Interviewer: We start with an 87-residue minibinder against TusB, a sulfurtransferase complex subunit from Simiduia.

Target: MTTLHIVSKSLANADVQIALVTAQKKDAIVLIGDAVYALFDKSTIETKAKIFALSPDLNARGLDISTDTIQTIVELVDYAGFVKLTESHHPIVSWY

Starting design: SSEEEEFLDLLMKAAFSNSKEEQERYRNEAKEVLKSFIKNIKDKQMKKDLEAILRLVKVFIKKGNEDLRRILILLLEDIYEKYVLNN

The two are predicted to dock like this:
Amino acid sequence: MTTLHIVSKSLANADVQIALVTAQKKDAIVLIGDAVYALFDKSTIETKAKIFALSPDLNARGLDISTDTIQTIVELVDYAGFVKLTESHHPIVSWY
Amino acid sequence: SSEEEEFLDLLMKAAFSNSKEEQERYRNEAKEVLKSFIKNIKDKQMKKDLEAILRLVKVFIKKGNEDLRRILILLLEDIYEKYVLNN
């Protein structure tokens, strides 16, 4: 089972933290909307799963991680990359 | 745009429909509206973004996952804001 977790709220929320700590290595977590601000507070990001962030949502907020070490633990995806995640993972769960 | 409004309306109708047949009909109609809208887009990047959303509609039709309906609406609103309201 390779779950995709779509997170659009603060990672400080308990339900999101439980999802992060219980996620497995083959699971994916994609940050969208305001959740992209978590890239600037690494303390909320601890998980076995691969972390993605929707680059249009970073751009909309004027956020740039091109020179930030957070890039070592997060992969940016455009809309097409986001859709590929929804195609390649099952089940899909949204946290909002 | 009026086509974007029609697309969102069709998705909402699918969500409130009482039958699986009606839900699937509205989802397929929404897909066709989006395809038609994309044909007329001149902005290359907007067209690319909307083509990705069309792929997501196809995933939504296949999986029927309610979380994907909410995400579709959110992303379409973001695209509308980016290319229509802010340009």
């Amino acid at each position: 089972m390779t779950t995709l977790h779509i997170v659009s709220k603060s990672l400080a929320n308990a339900d999101v933290q439980i999802a992060l700590v219980t996620a497995q290595k083959k699971d994916a977590i994609v940050l969208i909307g305001d959740a992209v601000y978590a890239l600037f507070d690494k303390s909320t990001i601890e998980t076995k799963a691969k972390i993605f962030a929707l680059s249009p949502d970073l751009n909309a907020r004027g956020l740039d991680i091109s020179t930030d070490t957070i890039q070592t633990i997060v992969e940016l995806v455009d809309y097409a990359g986001f859709v590929k995640l929804t195609e390649s993972h099952h089940p899909i769960v949204s946290w909002y | 745009s009026s086509e974007e409004e029609e697309f969102l309306d069709l998705l909402m109708k699918a969500a409130f429909s009482n039958s699986k047949e009606e839900q699937e009909r509205y989802r397929n109609e929404a897909k066709e509206v989006l395809k038609s809208f994309i044909k007329n887009i001149k902005d290359k990047q907007m067209k690319k973004d909307l083509e990705a959303i069309l792929r997501l509609v196809k995933v939504f039709i296949k999986k029927g996952n309610e979380d994907l309906r909410r995400i579709l609406i959110l992303l379409l609103e973001d695209i509308y804001e980016k290319y229509v309201l802010n340009n």

How does it sit?

Designer: The binder's helices 3 and 4 lie against the target's Y79, F82, V83 and T86, while its N65 and D67 hydrogen-bond to the target's backbone at strand residues I92 and S94. All structures and effects here are predicted, and none comes from measurement. Each trial mutates the running best, initially this design.

Interviewer: What do R55A and L56P do?

Designer: They are predicted to weaken binding sharply. Binder R55 lay against target V83 and formed a salt bridge with E87, while binder L56 touched target T86. No reliable pose emerges now, plausibly because proline disrupts helix 3.

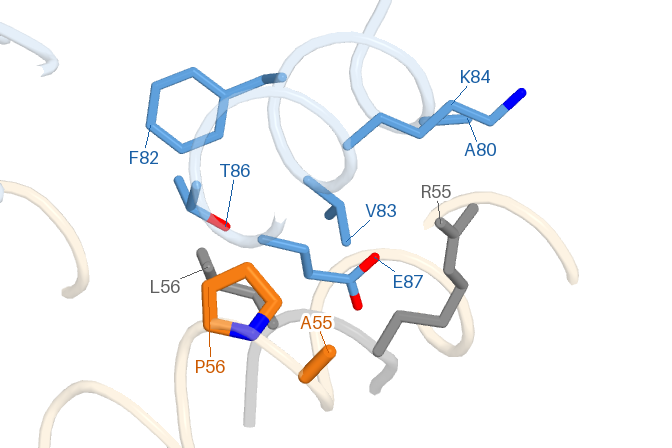
L56P and R55A near target V83, T86 and E87, with old side chains gray, new ones orange and target residues blue. In every panel, a dashed line is a polar contact in that particular model; the text follows the consensus of the predictions, so the two can differ.

Interviewer: How about A52V with N65M?

Designer: Much weaker binding is predicted. Binder V52 adds target V83 to its Y79 contact, but M65 merely rests on target I92, where asparagine bonded to the backbone. The binder's D67 and R70 also lose hydrogen bonds to target S94, suggesting that extra packing cannot replace this polar attachment.

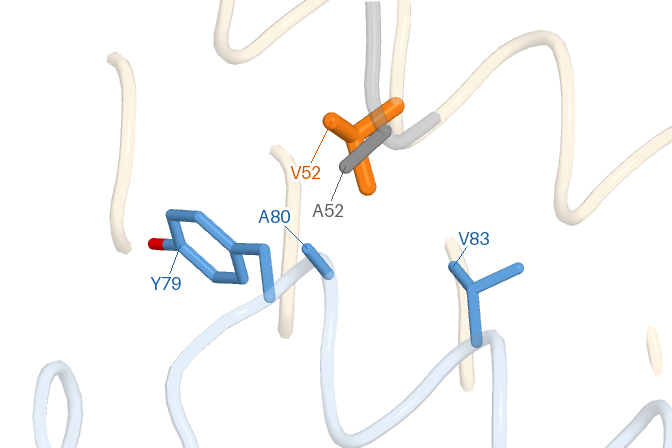
A52V beside target Y79, A80 and V83.

Interviewer: And A52L with K63I?

Designer: That pair is predicted to weaken binding. The pose shifts, and binder residue 52 moves from target Y79 to A80 and V83. Binder I63 touches target I92, but its hydrocarbon side chain cannot reproduce lysine's hydrogen bonds to the backbone of target T86 and H89.

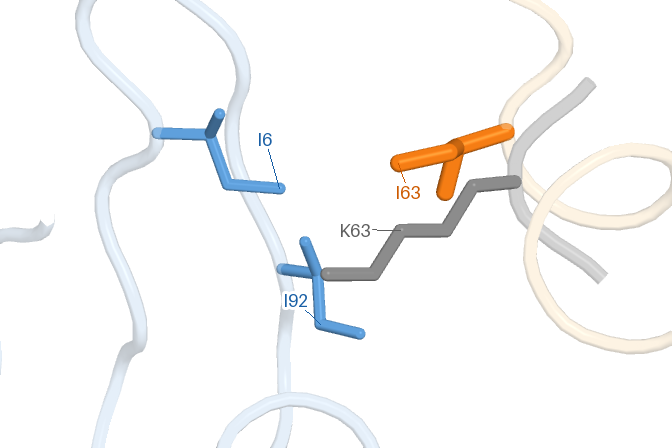
K63I near target I6 and I92, with the old binder laid onto the new pose.

Interviewer: What happens with R55K and K63R?

Designer: Although both conserve charge, they are predicted to weaken binding greatly. Binder K55 loses the target E87 salt bridge and only grazes V83, while R63 keeps lysine's backbone bonds. Binder V59 leaves target T86, and D67 gains a bond to target S94 as R70 loses one. These changes don't readily explain so large a drop.

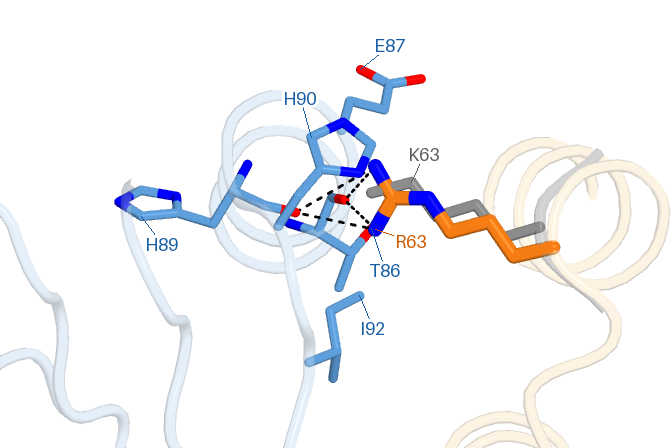
K63R beside target T86, H89 and I92.

Interviewer: What about R55F and V59L?

Designer: Predicted binding weakens severely. Binder V59 sat against target T86 and E87, next to R55's salt bridge. Crowding is possible, but with no dependable pose the cause stays uncertain.

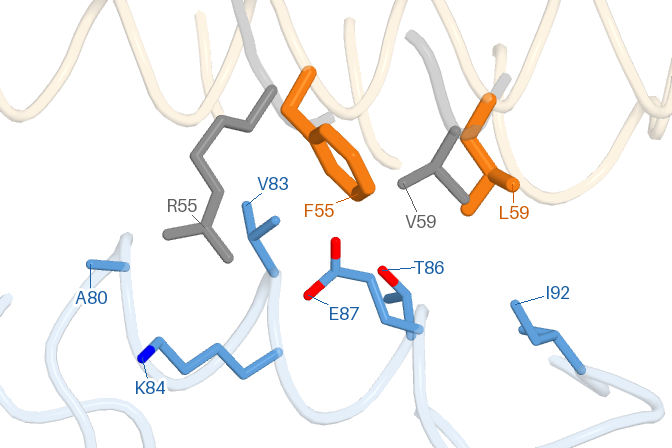
R55F and V59L near target V83, T86 and E87.

Interviewer: How do L56F and L68M fare?

Designer: They are predicted to weaken binding considerably. Both binder leucines touched target T86, whereas F56 meets V83 and M68 retains only I92. Binder N65 also loses its bond to the target backbone. Shape seems to matter here, beyond being hydrophobic.

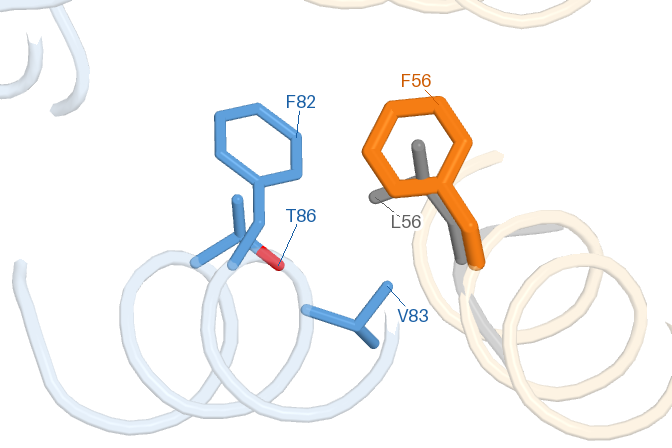
L56F beside target F82, V83 and T86.

Interviewer: And K63R with L68P?

Designer: A large weakening of binding is predicted. Binder R63 adds target E87 to its backbone partners, but P68 gives up leucine's packing on target T86 and I92. Binder N65 and D67 lose their bonds to the strand, so proline may distort the start of helix 4.

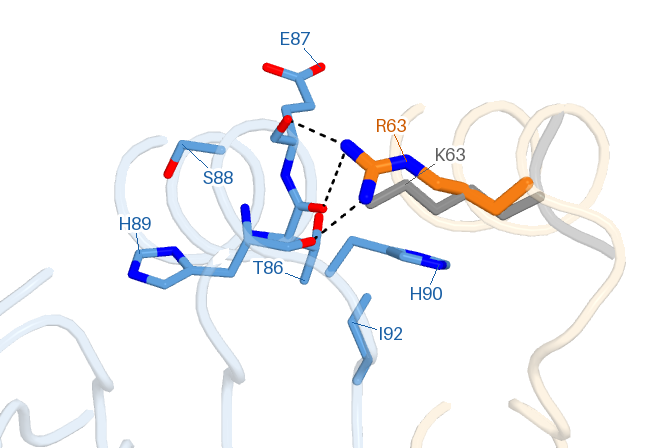
K63R near target T86, E87 and H89.

Interviewer: What comes of L75E and K82M?

Designer: They are predicted to strengthen binding, and become the running best. Binder E75 keeps contact with target Y79 and hydrogen-bonds to it, though it loses F82 and approaches the like-charged D57. Binder M82 brushes target P56 and Y79, where lysine had no stable contact. Elsewhere, binder K48 gains a salt bridge to target D78, and L56 reaches target F82. Neither mutation can be credited alone.

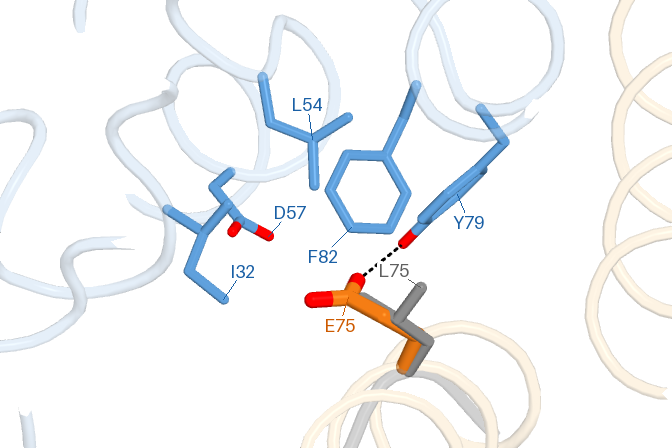
L75E among target D57, Y79 and F82.

Interviewer: From there, what do K48E and R55Q do?

Designer: Binding is predicted to weaken markedly. Binder E48 loses lysine's contacts with target D78 and A80, and Q55 keeps target V83 without the E87 salt bridge. Reversing the charge near an aspartate probably adds repulsion.

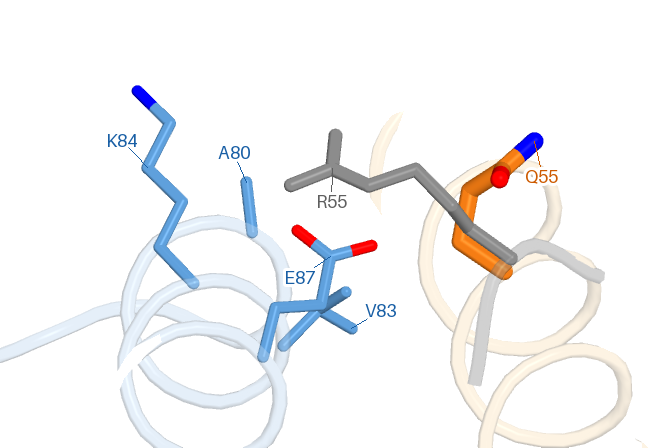
R55Q near target V83 and E87.

Interviewer: What about F16S and I79M?

Designer: Predicted binding is essentially unchanged, so the running best stays. Binder position 16, in helix 1, has no lasting target contact either way. Binder M79 rests on target Y79 as isoleucine did, apparently an equivalent hydrophobic partner.

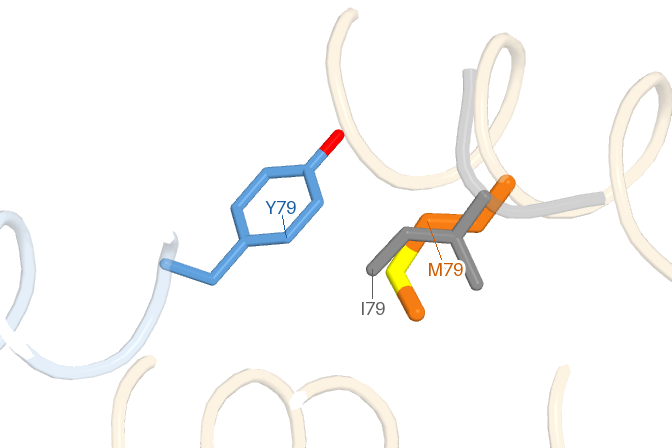
I79M beside target Y79.

Interviewer: And V57T with E75I?

Designer: This pair is predicted to strengthen binding and is carried forward as the running best. Binder I75 gives up the hydrogen bond to target Y79 but packs against both Y79 and F82, and removes a negative charge near target D57. That likely suits this aromatic patch. Binder position 57 makes no persistent target contact before or after, though its contribution isn't isolated.

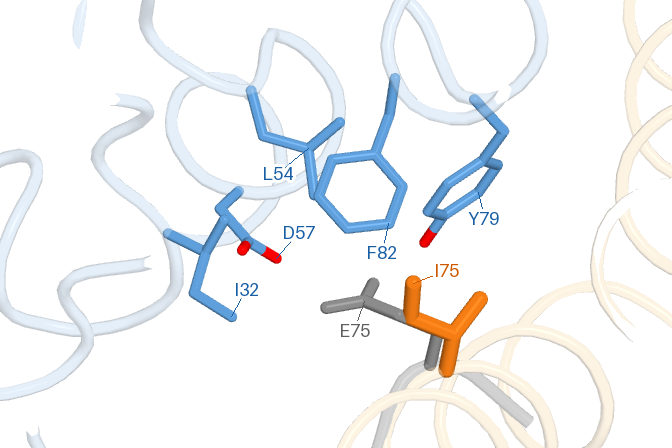
E75I among target D57, Y79 and F82.

Interviewer: How do R55Q and D78W turn out?

Designer: They are predicted to weaken binding substantially. Binder Q55 again lacks the target E87 salt bridge. Binder W78 replaces an unfavorable charge near target D57 with packing on D57 and A60, yet binder Q45 loses a hydrogen bond to target D78, and L68 leaves target T86. The bulky ring may disturb the fit.

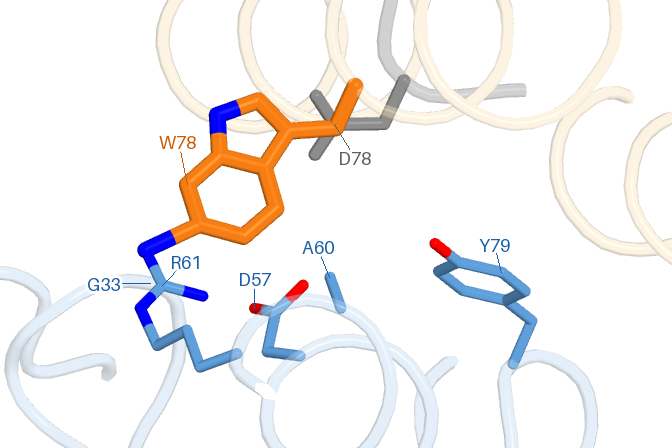
D78W near target D57, A60 and Y79.

Interviewer: What about R55A with I79F?

Designer: Little change in binding is predicted, and neither is kept. Binder A55 loses the target E87 salt bridge and scarcely reaches V83, while F79 maintains the contact with target Y79. The bridge thus looks dispensable here, which points toward proline as the problem in the earlier R55A trial.

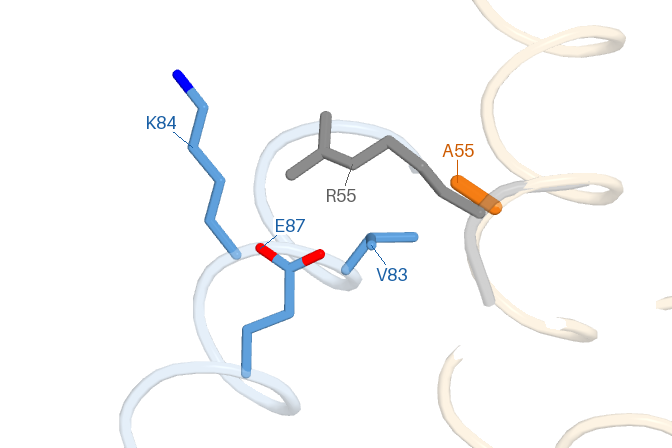
R55A near target V83, K84 and E87.

Interviewer: And Q45E with R70Q?

Designer: The prediction is much weaker binding. Binder E45 loses glutamine's hydrogen bond to target D78, perhaps through repulsion, and binder K48's salt bridge there goes too. The shorter binder Q70 still touches target Y96 but no longer bonds to S94. Both ends of the interface lose polar contacts.

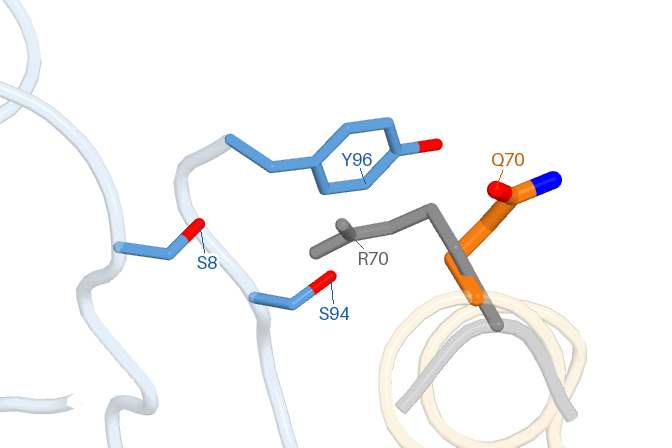
R70Q near target S8, S94 and Y96.

Interviewer: What follows from L68Y and R70W?

Designer: These are predicted to weaken binding drastically. Binder L68 fitted against target T86 and I92, and R70 engaged target S94 and Y96. No trustworthy pose remains, so overcrowding by the rings is only a guess.

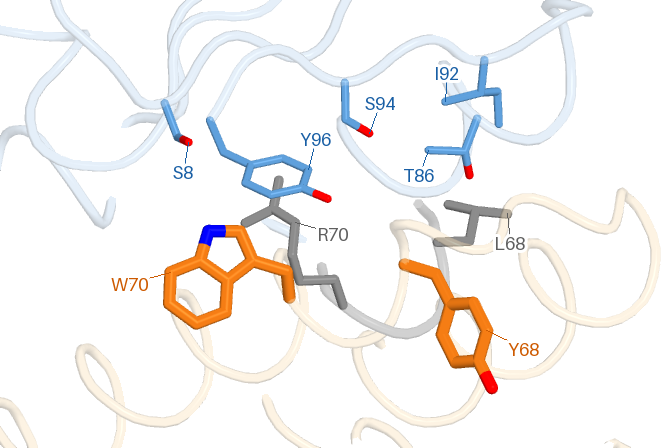
R70W and L68Y near target T86, I92, S94 and Y96.

Interviewer: How about K48R and L56K?

Designer: Here binding is predicted to weaken steeply. Binder K48 paired with target D78, and L56 nestled against target F82, V83 and T86. The variant has no convincing pose, possibly because burying lysine's charge in that largely nonpolar patch is costly.

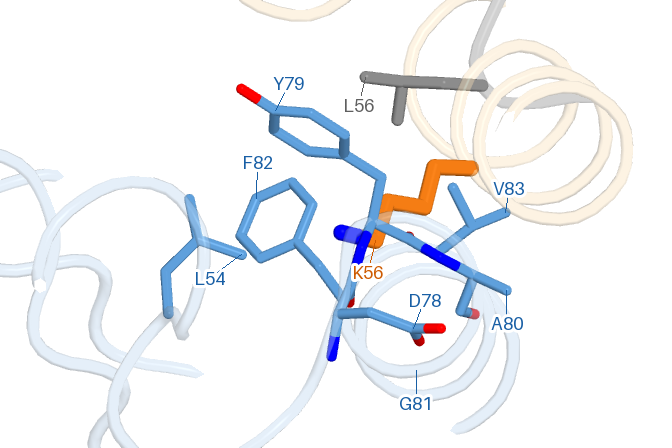
L56K near target Y79, F82 and V83, with the variant laid onto the earlier design's pose.

Interviewer: And K48R with R55I?

Designer: Predicted binding stays about level, so the running best stands. Binder R48 preserves the salt bridge to target D78 and adds contact with A80, while I55 keeps target V83 without bridging to E87. Arginine's acceptance here suggests L56K drove the previous loss.

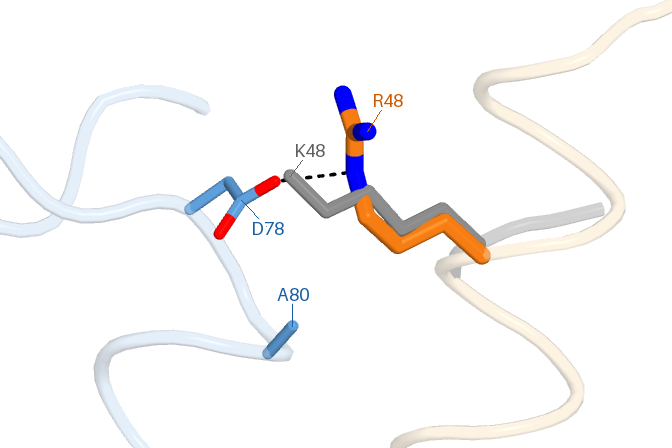
K48R beside target D78 and A80.

Interviewer: Which design is best overall?

Designer: The one carrying V57T, L75I and K82M relative to the start. It is predicted to bind far more strongly, with a confidently modelled interface.

Final design: SSEEEEFLDLLMKAAFSNSKEEQERYRNEAKEVLKSFIKNIKDKQMKKDLEAILRLTKVFIKKGNEDLRRILILILEDIYEMYVLNN

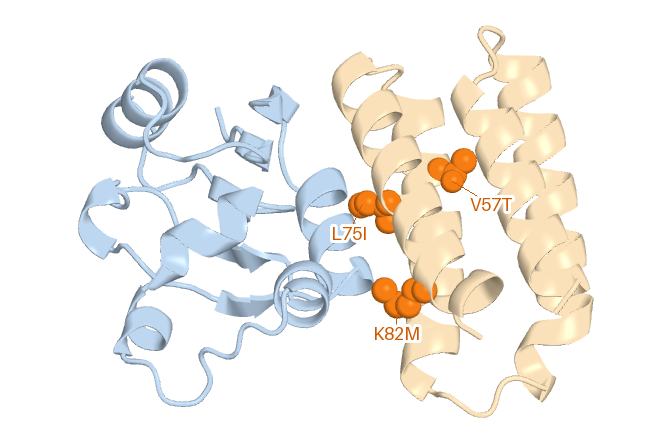
The final complex, with the target pale blue, the binder pale orange and side chains that differ from the start as orange spheres.

Interviewer: What does this target want from a binder?

Designer: The predictions favor a closely fitted hydrophobic center. Binder L56, V59, L68, I71 and I75 cover target Y79, F82, V83, T86 and I92, with alanine sufficient at binder position 52. Binder position 79 accepts isoleucine, methionine or phenylalanine.

Around that center, they favor polar partners: binder Q45 and a positive residue at 48 for target D78, binder K63 for the backbone of target T86 and H89, and binder N65, D67 and R70 for the target strand at I92 and S94. Binder R55's salt bridge appears optional in some combinations.

They disfavor proline in the contacting helices, added negative charge near target D78, and charge or large rings at binder 56, as well as a ring at 68. Because the mutations come in pairs, these preferences for individual positions remain inferences.